Changing an antibody Fv at its interface with a DUF1937 domain

The starting design is an antibody Fv modelled against a DUF1937 domain-containing protein from metagenomes. Every structure and binding outcome here is computed, and none is measured.

Target: MLYWITYYTKKGLKMKIKFRDGLWYFAHPYTCKDEDGNYILGGEEANFRLCCYRAAQLIERGFVIYAPIAHTHPIHLSYPQFVGQSVHDMWYELDNAFIQSAGFTGIILAPLWETSKGCIAEKEMFEGLGREIRHFDYVLNLAQEKWND

Starting design: VH: QVQLVQSGGEVKKPGASVKVSCKASGYNLEFDSISWVRQAPGQGLEWMGWIYSLNSIAKYAQKVQGRVSMTIDTHTSTANMELRSLRSDDTAVYYCAKSKIISGDGPPKEPSMVWGQGTTVTVSS VL: DVVMTQSPLSLPVTLGQPASISCRSSQSLVDSDGNTFLSWFQQRPGQSPRRLIYKGSNRASGVPDRFSGSGSGTDFTLKISRVEAEDVGVYYCMQSTDNTYTFGGGTKVEIK

Predicted complex (target, then binder):
Amino acid sequence: MLYWITYYTKKGLKMKIKFRDGLWYFAHPYTCKDEDGNYILGGEEANFRLCCYRAAQLIERGFVIYAPIAHTHPIHLSYPQFVGQSVHDMWYELDNAFIQSAGFTGIILAPLWETSKGCIAEKEMFEGLGREIRHFDYVLNLAQEKWND
Amino acid sequence: QVQLVQSGGEVKKPGASVKVSCKASGYNLEFDSISWVRQAPGQGLEWMGWIYSLNSIAKYAQKVQGRVSMTIDTHTSTANMELRSLRSDDTAVYYCAKSKIISGDGPPKEPSMVWGQGTTVTVSS
Amino acid sequence: DVVMTQSPLSLPVTLGQPASISCRSSQSLVDSDGNTFLSWFQQRPGQSPRRLIYKGSNRASGVPDRFSGSGSGTDFTLKISRVEAEDVGVYYCMQSTDNTYTFGGGTKVEIK
């Protein structure tokens, strides 16, 4: 299904977006470590913000995306009872339920996905389902289709 | 490959402040940790703190807590360390060192630590 | 605070002979996943430091295989199997637990 969406920038410029067919799962790293293996203070918040920024770039290119980190991070922060390793496993299982039931066309892998156990696992799930595997930098370079006004 | 070039040496009086800069040539500080380490004359290495480029979160060694500020400007690829209320025992060579941050929880493939050439700060009355 | 103790403070060696430097921490540097938060650094006269060993036993890129790190828990050793003239300098261990760094006092390696 191809159609235009129009919005206005803060400077008043009219922008048009042509959405592509398909639903895409955007896998993005979340935890950060230094070279010594320490978890980086504020690293998860930094990856959340970067994920949201990159998701906006994909939407501007017309991708219909679901970004699990953009969904789960704010929920996690809003519920102080979520602590410990079992919570990490819960988020993993929630994401799996989406992957199995939502009919995703494929997965888009963020930069540095190969350093993330979560992203690697999600890629393997999509490969096992016979779905498409794409890389963020490649899809940003795709030419957008134009519509006649 | 990547080089860290530090600002020139300085002579200061007690009570003054000093700002040491550290510039990464030909490299964007996007996923990096910058550490500051000093070495008093004839002494060993002393860690002062680090700063993470992506979110500007810093952690300082207790000995200098309250007197030190660290910043990174990613547009200029420059890290700065400011040490205030200088004492004579702050006389040292100040080094910056850069390491990569892994944007995931997997093992790093290779260490990337790079050191600047050092900046001599002399505090004397 | 983690206290790092190196020995010896000075190590005169004969060219071609082995050298061994010890480092002890006041608490374990190994986490529950088996990660070791111990590095070894070399500082040649008049130069900036350079990392030789990371995660207890892994050589950094470009470091000769005559350097090796070993140990676990609180006790760590840097060995040089055959000392060369270019190995003169001061060697530091460093702990990196809890996003903090603490250097040992240093061991000066000299050719006698």
């Amino acid at each position: 299904m191809l159609y235009w969406i129009t919005y206005y920038t803060k400077k008043g410029l009219k922008m048009k977006i042509k959405f592509r067919d398909g639903l895409w799962y955007f896998a993005h790293p979340y935890t950060c470590k230094d070279e010594d293996g320490n978890y980086i203070l504020g690293g998860e918040e930094a990856n959340f913000r970067l994920c949201c920024y990159r998701a906006a770039q994909l939407i501007e290119r017309g991708f219909v995306i679901y970004a699990p980190i953009a969904h789960t991070h704010p929920i996690h922060l809003s519920y102080p009872q979520f602590v410990g390793q079992s919570v990490h496993d819960m988020w993993y299982e929630l994401d799996n339920a989406f992957i199995q039931s939502a009919g995703f066309t494929g997965i888009i892998l963020a930069p540095l996905w190969e350093t993330s156990k979560g992203c690697i696992a999600e890629k393997e799930m999509f490969e096992g389902l016979g779905r498409e595997i794409r890389h963020f930098d490649y899809v940003l370079n795709l030419a957008q289709e134009k519509w006649n006004d | 490959q990547v080089q860290l070039v530090q600002s020139g040496g300085e002579v200061k009086k007690p009570g003054a402040s000093v700002k040491v800069s550290c510039k990464a040539s030909g490299y964007n500080l996007e996923f990096d940790s910058i550490s500051w380490v000093r070495q008093a004359p004839g002494q060993g290495l002393e860690w002062m703190g680090w700063i993470y480029s992506l979110n500007s979160i810093a952690k300082y060694a207790q000995k200098v807590q309250g007197r030190v500020s660290m910043t990174i400007d990613t547009h200029t690829s420059t890290a700065n360390m400011e040490l205030r209320s200088l004492r004579s025992d702050d006389t040292a060579v100040y080094y910056c060192a850069k390491s990569k941050i892994i944007s995931g929880d997997g093992p790093p493939k290779e260490p990337s630590m790079v050191w600047g050439q050092g900046t001599t700060v002399t505090v004397s009355s | 605070d983690v206290v790092m103790t190196q020995s010896p403070l000075s190590l005169p060696v004969t060219l071609g002979q082995p050298a061994s430097i010890s480092c002890r921490s006041s608490q374990s540097l190994v986490d529950s996943d088996g990660n070791t938060f111990l590095s070894w650094f070399q500082q040649r006269p008049g130069q900036s430091p350079r990392r030789l060993i990371y995660k207890g036993s892994n050589r950094a890129s470009g470091v000769p295989d005559r350097f090796s790190g070993s140990g676990s828990g609180t006790d760590f050793t840097l060995k040089i199997s055959r000392v060369e003239a270019e190995d003169v300098g001061v060697y530091y261990c460093m702990q990196s637990t809890d996003n903090t760094y603490t250097f040992g006092g240093g061991t000066k390696v000299e050719i006698k």

Numbering is sequential along each chain. The Fv sits around the target's loop from T31 to G42. Heavy CDR-H3 hydrogen-bonds to target T31, K33 and E35 and reaches across to T115 and K117. CDR-H2 lies against target I40, L41 and A46, while the light chain meets target D36 through Y39. Each step is compared with the template, the best design up to that point.

Step 1. Heavy G104A with heavy S112V ranks lower. In the template, the glycine pairs its backbone with target T31 and the serine hydrogen-bonds to target E35. The variant cannot be placed reliably. Crowding by alanine or loss of the serine hydroxyl could each be responsible.

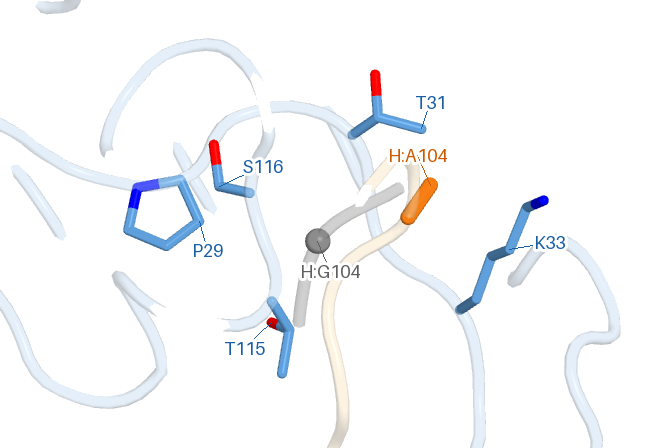
Heavy G104A near target T31, K33 and T115, with the old side chain gray, the new one orange and target residues blue. In every panel, a dashed line is a polar contact in that particular model; the discussion ignores those that don't recur across predictions.

Step 2. Heavy I102V with heavy G104K ranks far worse. Heavy I102 pairs its backbone with target K33 and rests against T115. Valine shortens that side chain, while lysine adds bulk and charge beside target T31. With no dependable model of the complex, the two effects cannot be separated.

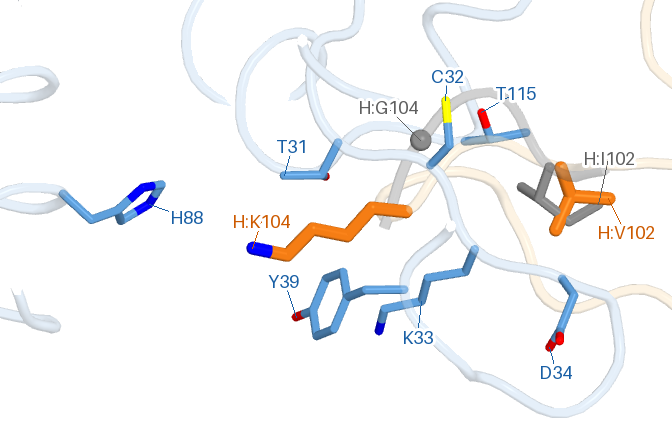
Heavy G104K and I102V, laid onto the earlier pose, near target T31, K33 and T115.

Step 3. With heavy D105Y, predicted affinity is much lower. The aspartate pairs its backbone with target T115, and its side chain lies against K117 and hydrogen-bonds to that residue's backbone. Target K117 is in a helix, and a short carboxylate probably suits its backbone and positive charge better than a large ring. The variant's placement is uncertain.

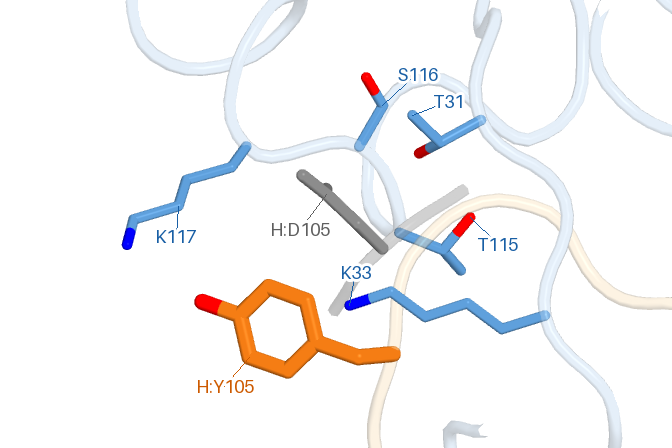
Heavy D105Y near target T115, S116 and K117.

Step 4. Heavy D105Y with heavy E110Y also ranks far lower. Heavy E110 only grazes target E35, and replacing it does not rescue the tyrosine at 105. Again, no trustworthy binding arrangement emerges.

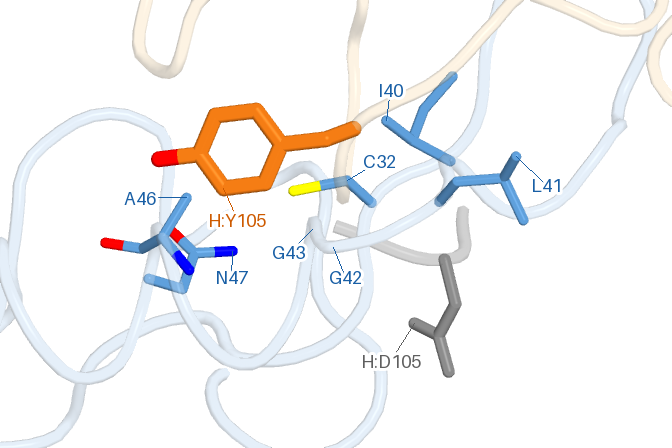
Heavy D105Y, laid onto the earlier pose, with target I40, L41 and N47.

Step 5. Light S96E ranks worse. The serine sits against target D36 and hydrogen-bonds through its backbone to N38. Glutamate would put negative charge beside an acidic residue, so repulsion is plausible, though the model is too uncertain to show it.

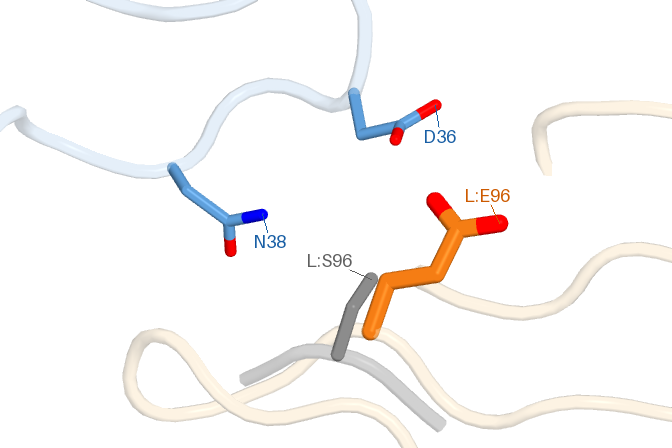
Light S96E beside target D36 and N38.

Step 6. Light G56A lowers predicted affinity. This CDR-L2 glycine has no consistent contact with the target, and the variant has no reliable placement, so the contacts do not explain the result.

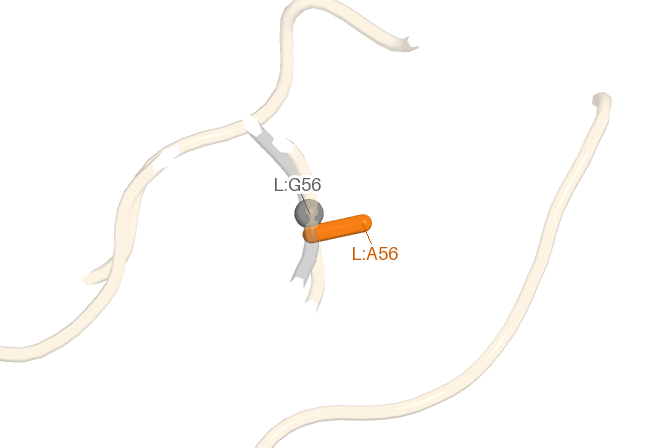
Light G56A, laid onto the earlier pose, with no target residue close enough to draw.

Step 7. With heavy Y52V and heavy D105T, the modelled interface deteriorates sharply. Valine removes the ring that rests on target I40, and threonine removes the carboxylate at target K117. Either loss could matter, and the variant's position is unresolved.

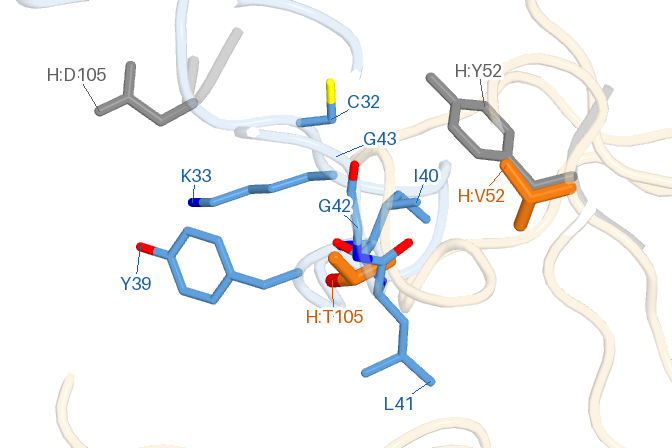
Heavy D105T and Y52V, laid onto the earlier pose, with target K33, I40 and L41.

Step 8. Heavy E110K ranks higher and becomes the template. The glutamate only brushes target E35, and the lysine makes no lasting contact, so no new bond explains the gain. Reversing a negative charge near the acidic target stretch D34, E35 and D36 may help at a distance.

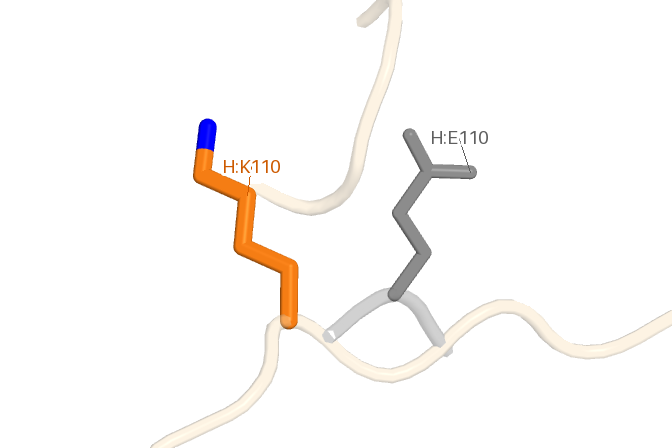
Heavy E110K, with no target residue close enough to draw.

Step 9. Heavy S103I with heavy G106I improves the modelled interface, and both are carried forward. In the current template, heavy S103 only skims the target. Isoleucine there rests on target L112, and its backbone hydrogen-bonds to N47. Heavy I106 keeps the glycine's backbone bond to target T115 and adds side-chain contact with T115, S116 and K117. The loop also shifts: heavy G104 trades target T31 for K33, heavy D105 takes up T31, and heavy S99 and I101 lose contact with target E35 and C32, respectively. Better nonpolar coverage probably helps, though neither change is tested alone.

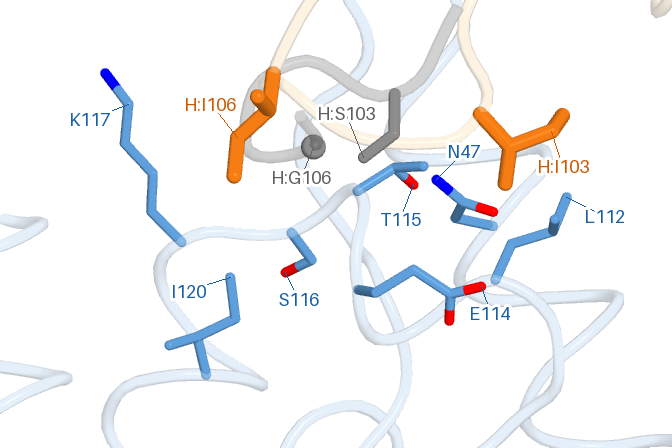
Heavy S103I and G106I near target N47, L112, T115 and K117, with the old binder laid onto the new pose.

Step 10. Heavy Y52L with light F37P ranks lower. Leucine keeps target I40 but no longer reaches L41, and proline gives up the phenylalanine's contact with target D36, G37 and N38. Heavy N55 also loses its bond to target L41. A new salt bridge from light D33 to target K33 apparently cannot make up for removing both rings.

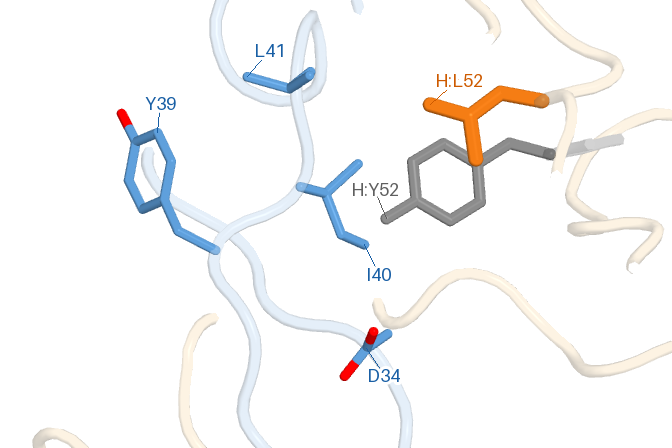
Heavy Y52L beside target I40 and L41.

Step 11. Heavy S99K with light N99F raises predicted affinity, and the pair joins the template. Where the serine hardly reaches target E35, lysine lies along it and forms salt bridges with D34 and D36. Light F99 gives up the asparagine's contact with target N38 and its bond to the Y39 backbone, and lays its ring against Y39 and L41. Heavy Y52 gains a bond to the target L41 backbone and light R51 a salt bridge to E35, while light S96 loses its hold on target D36 and N38. Charge pairing and nonpolar contact both look useful, but their shares are unknown.

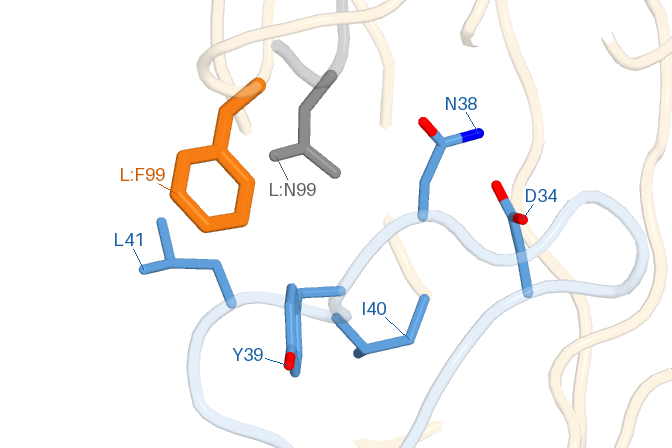
Light N99F near target N38, Y39 and L41.

Step 12. Heavy G104F ranks far worse. The ring finds target P29, T115 and S116, but the glycine's backbone bonds to K33 and T115 disappear. Heavy I102 also loses target T115, and heavy I103 loses P29 and N47. The loop probably needs glycine's small size or flexibility here, which also fits the alanine and lysine variants.

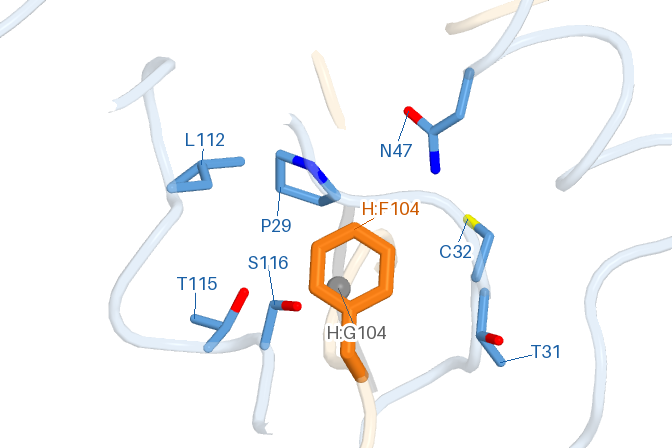
Heavy G104F near target P29, T115 and S116.

Step 13. The modelled interface deteriorates with heavy P108N. Proline rests on target E35, whereas asparagine contacts T115. The loop's bonds rearrange: heavy I103 swaps target N47 for T115, heavy G104 swaps target T115 for T31, and heavy I102 leaves target T115. The rigid proline may be holding CDR-H3 in a favorable shape.

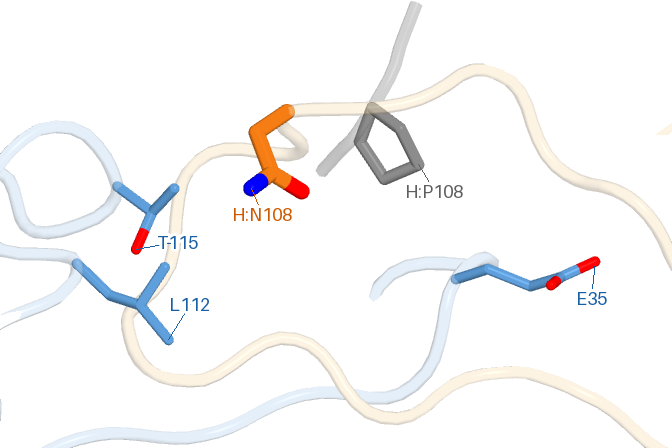
Heavy P108N with target E35, L112 and T115.

Step 14. Heavy I102Q with heavy P108H ranks much lower. Glutamine keeps the backbone bond to target K33 but loses the isoleucine's contact with T115. Histidine, like asparagine before it, leaves target E35 for T115. Losing both a nonpolar contact and the proline may explain the size of the drop.

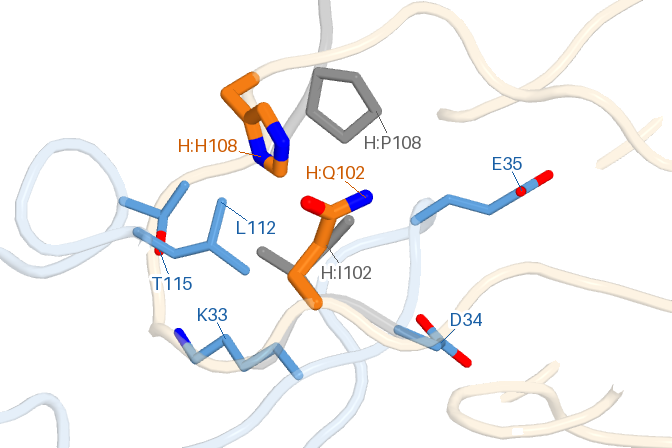
Heavy I102Q and P108H near target K33, E35 and T115.

Step 15. Heavy L54I ranks about the same, and the template keeps leucine. Steady contact with target A46 gives way to glancing contact with C32, I40 and A46. This position seems to tolerate a differently branched side chain of the same size.

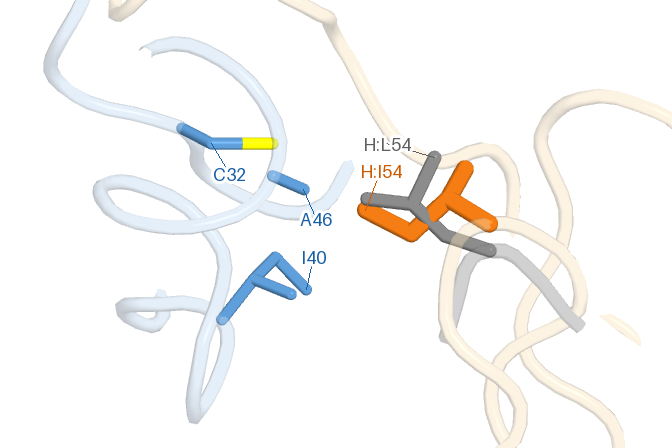
Heavy L54I near target C32, I40 and A46.

Step 16. Predicted affinity is lower with heavy K100N and heavy I101W. Asparagine keeps the backbone bonds to target E35 but loses the lysine's side-chain contact and positive charge. Tryptophan keeps target I40 and adds C32, yet heavy L54 comes away from target A46. The lost charge or the added bulk could be the cause.

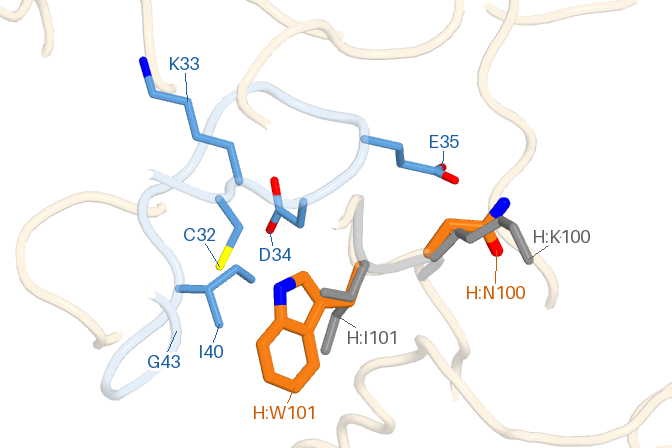
Heavy I101W and K100N near target C32, E35 and I40.

Step 17. Heavy L54P with heavy P108V ranks worse. Proline at 54 loses target A46, and light F37 loses target G37. Valine at 108 still touches target E35, so keeping that contact is not enough to preserve the ranking. Either change could disturb its loop's shape.

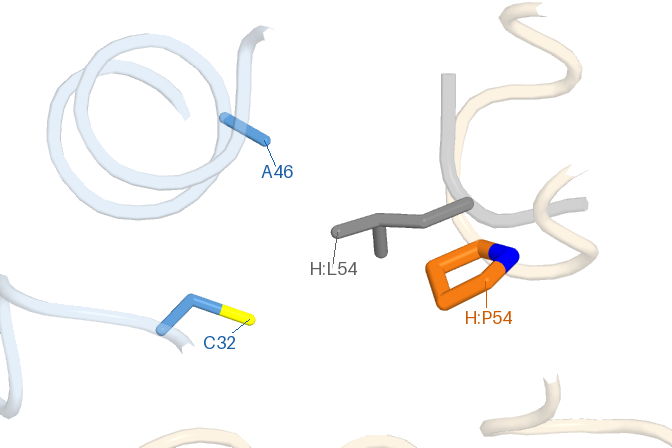
Heavy L54P near target C32 and A46.

The best design is the template from step 11, carrying heavy S99K, S103I, G106I and E110K and light N99F. It ranks far better than the start, and its predicted interface is moderately confident.

Final design: VH: QVQLVQSGGEVKKPGASVKVSCKASGYNLEFDSISWVRQAPGQGLEWMGWIYSLNSIAKYAQKVQGRVSMTIDTHTSTANMELRSLRSDDTAVYYCAKKKIIIGDIPPKKPSMVWGQGTTVTVSS VL: DVVMTQSPLSLPVTLGQPASISCRSSQSLVDSDGNTFLSWFQQRPGQSPRRLIYKGSNRASGVPDRFSGSGSGTDFTLKISRVEAEDVGVYYCMQSTDFTYTFGGGTKVEIK

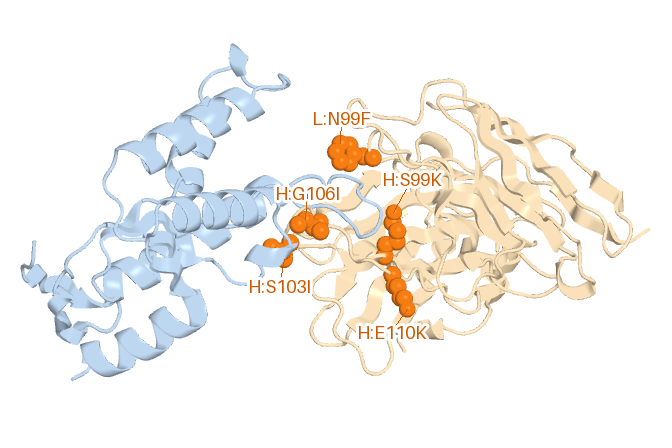
The whole final complex, with the target pale blue, the binder pale orange and side chains that differ from the start as orange spheres.

The predictions favor positive charge facing target D34, E35 and D36, supplied by heavy K99 and K100 and light R51 and K55, with heavy K110 perhaps helping from farther away. Target Y39, I40 and L41 suit aromatic and other nonpolar side chains, such as heavy Y52, heavy I101 and light F99. Around target L112 to K117, the favored design has isoleucines at heavy 102, 103 and 106, although those positions are only changed in pairs.

The models also favor preserving the CDR-H3 backbone bonds to target K33, E35 and T115. That means keeping glycine at heavy 104, aspartate at heavy 105 and proline at heavy 108, as well as the unexplained glycine at light 56. They argue against acidic side chains near the target's acidic stretch, and against large rings at heavy 104 or 105.